Mutations in a nanobody designed against CbpM

The target was the chaperone modulatory protein CbpM from Betaproteobacteria.

Target sequence: MSEHEIKTQFTLEELARLCAVEQEWVVHHVEEGLLIAAAGEPRFTVTTLVRARRIRQIERDYDAVPELAALVADLLEELDARRSHSR

Starting nanobody, numbered sequentially along the chain: QVQLQESGGGLVQPGGSLRLSCAASGFTFSTYALRWYRQAPGEEREFVAFISPIVGRINYADSVKGRFTISRDNGKNTLYLQMNSLKPEDTAVYFCVAKTLYGEQSWGQGTQVTVSS

This is the structural model for those sequences.
């Protein structure tokens, strides 16, 4: 049968596992304002998961500091929005 | 090498408003990731608000969302924090922080905000 319940929200532990990072990495990026976390549990959305994996990949593949990786992620999100929505 | 100078702190009653400014000198302001942090006596520094370079993406700590507004004026090299509906728990020294795309970080000296009856 098809997936009726698609996981759309994640705890800190789940997000870190899915990004292959330590929980400290996630906490740091939230504290720096580079990722969004909700006050309650679960704290993270699918949108945040996609962004976090993108930031981590850029940091790793280009040896980029978090600010540069986040800027690249921002620009990619802008491009995605333009392709998906008329402008 | 970026020098930051905060202003606009002071004493205000609960429910009041303050507008903090952070004047930057030096290099290309528009490429800086800019943040406000705060620190109450005996507590660790706490993230308040972030505004990204270029795209202008904005994030807030949950505790201030809906009450505080971060903005930047690249023409004046100035970062702002509009604080409305202030509560005693907002009492802290507020710092502006600039981070370059190369990882360099600069902190302002801080400005005191006190919310008290």
């Amino acid at each position: 049968m098809s997936e009726h319940e698609i996981k759309t929200q994640f705890t800190l532990e789940e997000l870190a596992r899915l990004c292959a990072v330590e929980q400290e990495w996630v906490v740091h990026h939230v504290e720096e304002g580079l990722l969004i976390a909700a006050a309650g549990e679960p704290r993270f959305t699918v949108t945040t998961l996609v962004r976090a994996r993108r930031i981590r990949q850029i940091e790793r593949d280009y040896d980029a500091v978090p600010e540069l990786a986040a800027l690249v992620a921002d620009l990619l999100e802008e491009l995605d929005a333009r392709r998906s929505h008329s402008r | 090498q970026v020098q930051l100078q905060e202003s606009g702190g002071g004493l205000v009653q609960p429910g009041g408003s303050l507008r903090l400014s952070c004047a930057a000198s030096g290099f290309t302001f528009s490429t800086y990731a800019l943040r406000w942090y705060r620190q109450a006596p005996g507590e660790e520094r706490e993230f308040v608000a972030f505004i990204s370079p270029i795209v202008g993406r904005i994030n807030y700590a949950d505790s201030v969302k809906g009450r505080f507004t971060i903005s930047r004026d690249n023409g004046k090299n100035t970062l702002y924090l509009q604080m409305n509906s202030l509560k005693p728990e907002d009492t802290a020294v507020y710092f502006c922080v600039a981070k370059t795309l190369y990882g360099e970080q600069s902190w302002g000296q801080g400005t005191q905000v006190t919310v008290s009856s």

All structures and outcomes described here were computed predictions, not measurements.

The first trial made R57L in the binder's CDR2, where R57 formed a salt bridge with target D74 and packed against both D74 and the like-charged R51. The variant was predicted to lose affinity. It could not be placed reliably on the target, perhaps because leucine cannot pair with an acid.

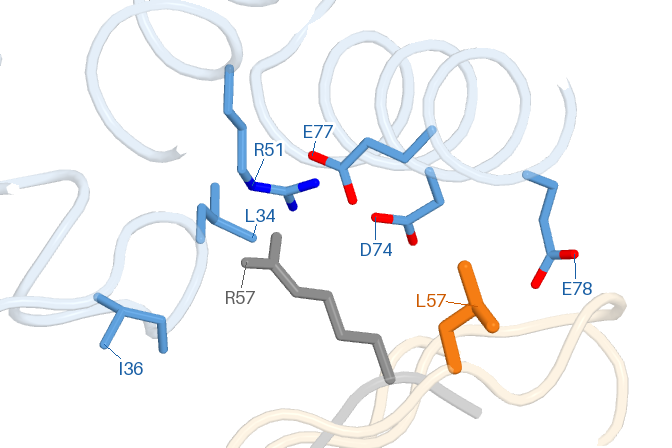
R57L near target R51, D74 and E77, with the old side chain gray, the new one orange and target residues blue. In every panel, a dashed line is a polar contact in that particular model; the description keeps to bonds found in a majority of the models.

F50P replaced a CDR2 ring that rested on the target's loop residues G33 and L34. In the model it behaved as a compromised binder. Its pose was uncertain, and proline, which lacks a backbone NH, may have disturbed the supporting strand.

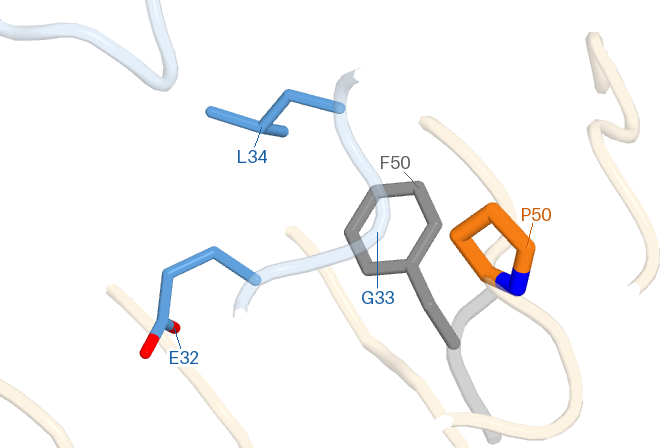
F50P beside target E32, G33 and L34.

F50I+Q105K changed the same ring along with a CDR3 glutamine that had no stable target contact. Predicted binding improved, and the variant became the current lead. I50 touched only target G33, while K105 formed a salt bridge with target E32. The added charge pair plausibly helped, although neither mutation was tried alone.

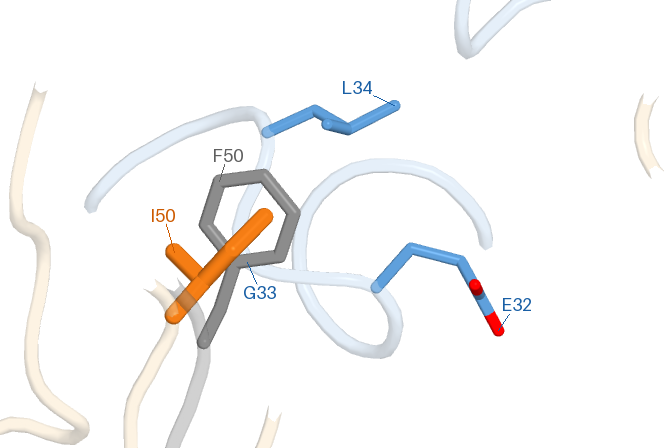
F50I beside target E32, G33 and L34.

R57T removed an arginine that now bridged to both D74 and E77 on a target helix. Relative to the current lead, it lowered the computed affinity. Threonine only grazed D74, and was presumably too short and lacked the charge to hold the two acids.

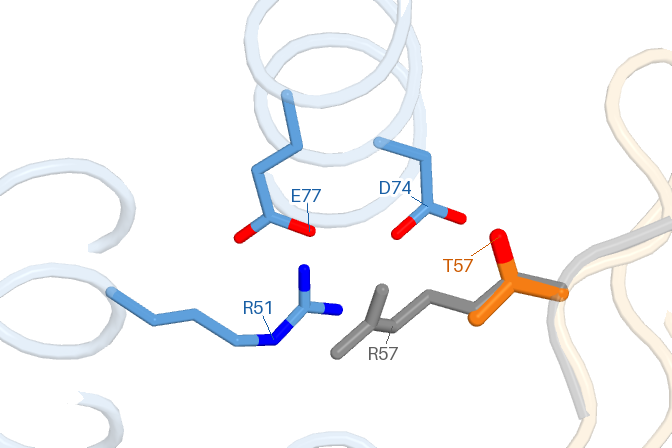
R57T with target R51, D74 and E77.

In CDR3, L101F+K105Q replaced a leucine lying against target E67 and L71 and the lysine paired with target E32. The modelled variant engaged the target about as strongly as the current lead, which was retained. F101 packed on target L68 and made a backbone-to-backbone hydrogen bond with it, while Q105 lost the salt bridge. The changes may have offset each other, or both may have mattered little.

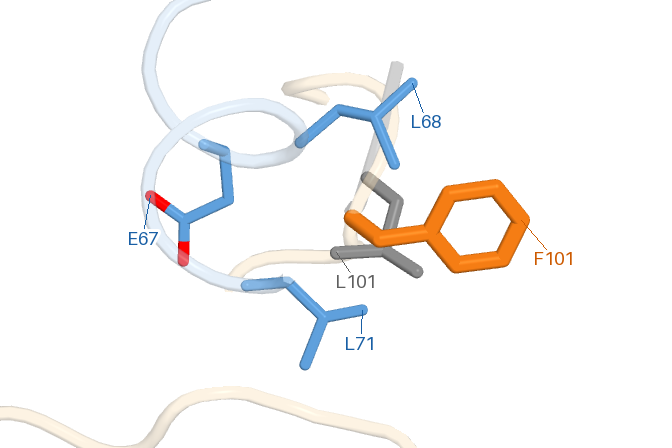
L101F with target E67, L68 and L71.

S52Y+L101Y changed that leucine again, together with a CDR2 serine hydrogen-bonded to target D74. The prediction was that it bound far less strongly. No dependable pose emerged. A tyrosine may not have fitted the serine's small space, but this trial could not separate the two mutations.

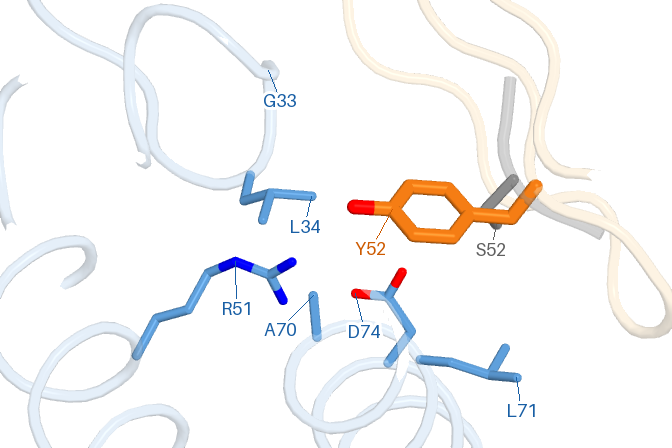
S52Y among target L34, R51, A70, L71 and D74.

V55Y+K99Y altered a CDR2 valine packed on target D74 and L75, and a CDR3 lysine that bridged to target E32 and lay against E67. The variant was expected to lose affinity. Y55 kept only the L75 contact, while Y99 touched both glutamates and hydrogen-bonded to E32. A neutral hydrogen bond may have been a poor substitute for a charge pair, though Y55 could also have contributed.

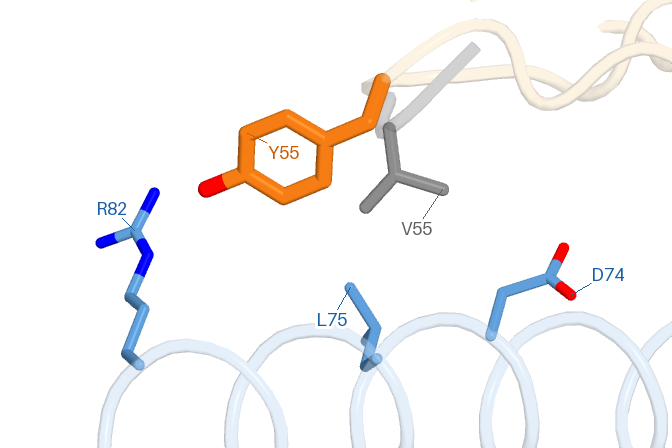
V55Y with target D74, L75 and R82.

L101Y+G103E replaced the CDR3 leucine on target E67 and L71 and a glycine that brushed target V65. It behaved as an improved binder in the prediction and became the current lead. Y101 added target L68 to the leucine's contacts, E103 found no consistent partner, and binder K99 lost its bridge to E32. Broader packing may have helped, but the credit could not be assigned. The result also cast suspicion on S52Y in the earlier double mutant.

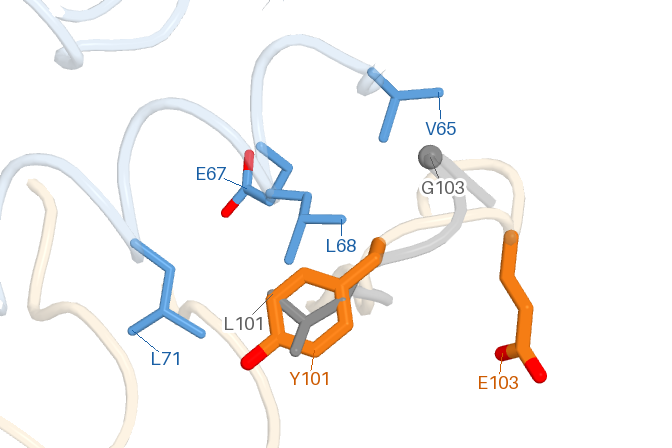
L101Y and G103E with target V65, E67, L68 and L71.

Y101R then exchanged the ring lying across target E67, L68 and L71 for a positive side chain. Computed binding improved, making this the current lead. R101 itself held no lasting contact, but binder K99 now bridged to both E32 and E67. Binder P53 replaced I54 against target L71, and binder R35 lost its bridge to E32. The benefit therefore seemed indirect, arising from a shifted pose or from more positive charge near an acidic surface.

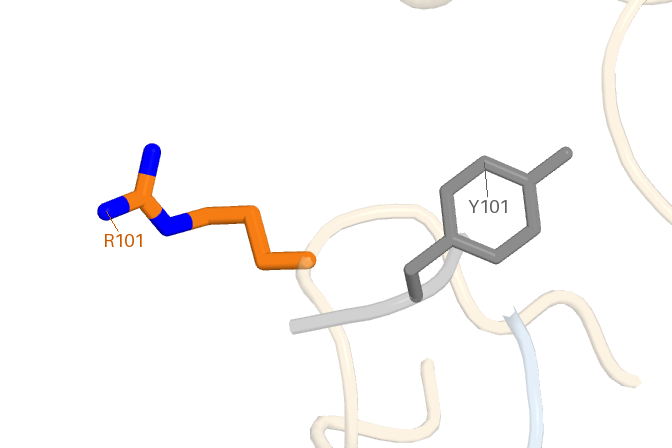
Y101R, with the old binder superposed on the new pose and no target residue near enough to draw.

A33N+R101Y changed a CDR1 alanine that just reached target E67 and the CDR3 arginine that had no fixed partner. Against the current lead, it lowered predicted affinity sharply. N33 hydrogen-bonded to E67 and Y101 packed on target L68. Binder R35 regained its E32 bridge, but K99 lost both of its own and P53 left target L71, losses that may have outweighed the new contacts.

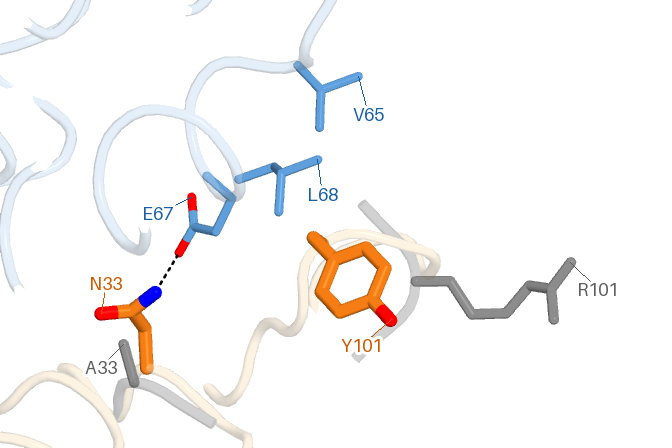
A33N and R101Y with target V65, E67 and L68, the old binder superposed on the new pose.

K99H+Y102L replaced the lysine bridging target E32 and E67 and a CDR3 tyrosine with no regular contact. The modelled variant engaged the target less strongly than the current lead. H99 still lay against E67 but formed neither bridge, and L102 scarcely met target V65. As with K99Y, the missing positive charge was a likely cause, though again it was not isolated.

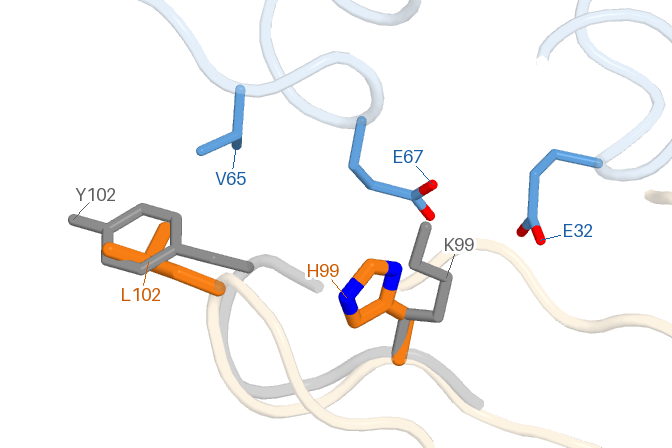
K99H and Y102L with target E32, V65 and E67.

A33S added a hydroxyl to the binder alanine at the edge of target E67. The variant was predicted to bind far less strongly. S33 hydrogen-bonded to E67, binder R35 bridged to E32 again, and binder I54 replaced P53 on target L71. These modest shifts did not explain so large a loss.

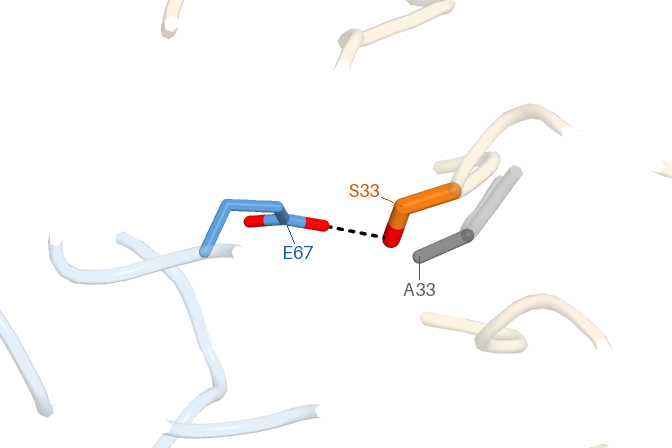
A33S beside target E67.

A33N, on its own, placed an amide at the same lightly touching position. It too was predicted to lose affinity. N33 packed on and hydrogen-bonded to target E67, and binder R35 recovered its E32 bridge, while binder E103 lost a contact it had with target P66. A polar group here may have cost more to strip of water than its hydrogen bond repaid.

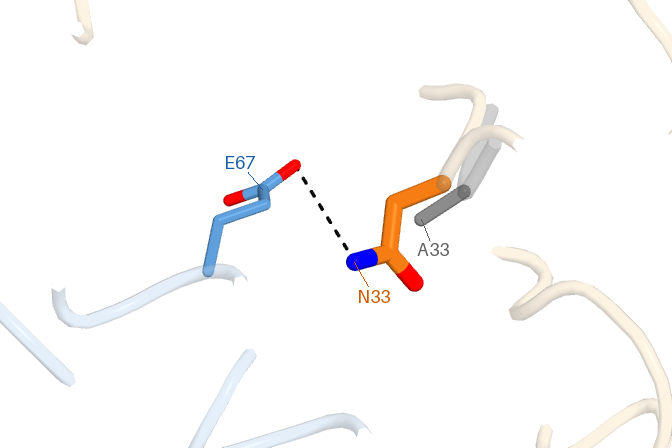
A33N beside target E67.

R57N returned to the CDR2 arginine that paired with target D74 and E77. In the model it behaved as a severely compromised binder, and its position on the target was uncertain. Hydrophobic and polar replacements had both fared poorly, suggesting that arginine's reach and charge outweighed any repulsion from target R51.

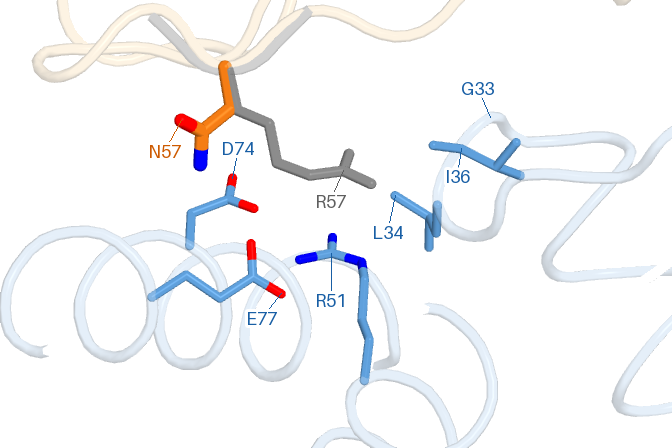
R57N near target R51, D74 and E77, with the variant superposed on the earlier design's pose.

T100N+R101Y changed two CDR3 residues, neither of which held a steady target contact. Predicted binding worsened. N100 found no partner, while Y101 packed on target E67, L68 and L71. Binder R35 regained its E32 bridge, but K99 again lost both of its bridges. Every variant with a modelled pose for Y101 lacked these K99 pairings, suggesting that the ring's packing came at their expense.

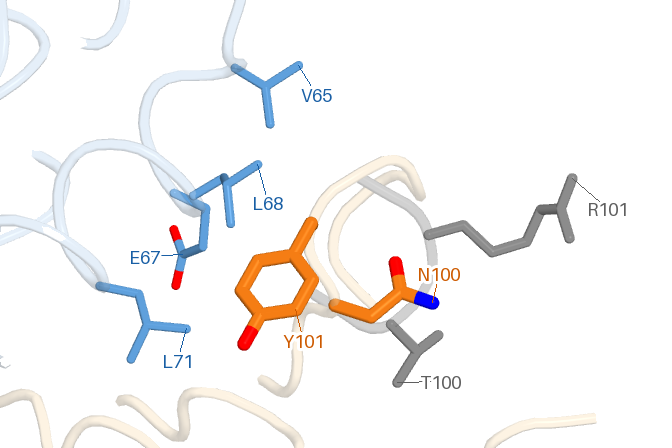
T100N and R101Y with target V65, E67, L68 and L71, the old binder superposed on the new pose.

A33N+T100N combined changes to the alanine skimming target E67 and the unengaged CDR3 threonine. Compared with the current lead, it lowered the expected affinity. N33 again hydrogen-bonded to E67, N100 remained without a partner, and binder P53 lost target L71. The outcome resembled that of A33N alone, so N100 appeared to offer no rescue.

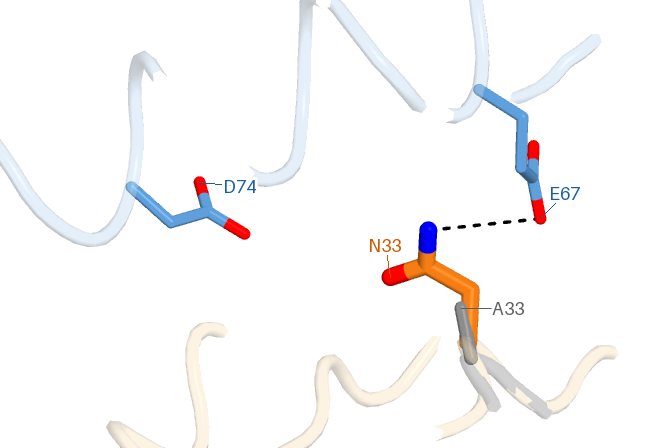
A33N with target E67 and D74.

The best design overall was the one produced by Y101R, which carried F50I+L101R+G103E+Q105K relative to the start. It was predicted to bind far better than the starting nanobody, with a confidently modelled interface.

Final sequence: QVQLQESGGGLVQPGGSLRLSCAASGFTFSTYALRWYRQAPGEEREFVAIISPIVGRINYADSVKGRFTISRDNGKNTLYLQMNSLKPEDTAVYFCVAKTRYEEKSWGQGTQVTVSS

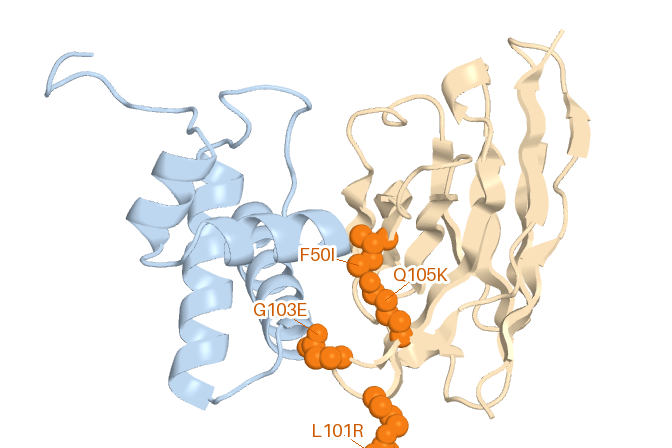
The final complex, with the target pale blue, the binder pale orange and side chains that differ from the start as orange spheres.

The predictions favored a binder that met two acidic patches on CbpM with long, positive side chains. At target D74 and E77 this meant arginine at binder position 57, supported by a small hydrogen-bonding serine at 52. At target E32 and E67 it meant K99 bridging both, with K105 pairing with E32 and R35 with E67. Position 101 did better as arginine than as tyrosine, despite touching less.

Around these charges, binder F47 and I50 covered target G33, P53 met L71, V55 lay on D74 and E78, and E103 rested on V65 and P66. Binder R35, Y37, N59 and D62 hydrogen-bonded to the target backbone, although no trial changed them. The predictions argued against neutral residues at binder position 57, proline at 50 and polar replacements for the alanine at 33. Less certainly, because they were tried only in pairs, they also argued against tyrosine at 52 or 55, asparagine at 100 and removal of the charge at 99.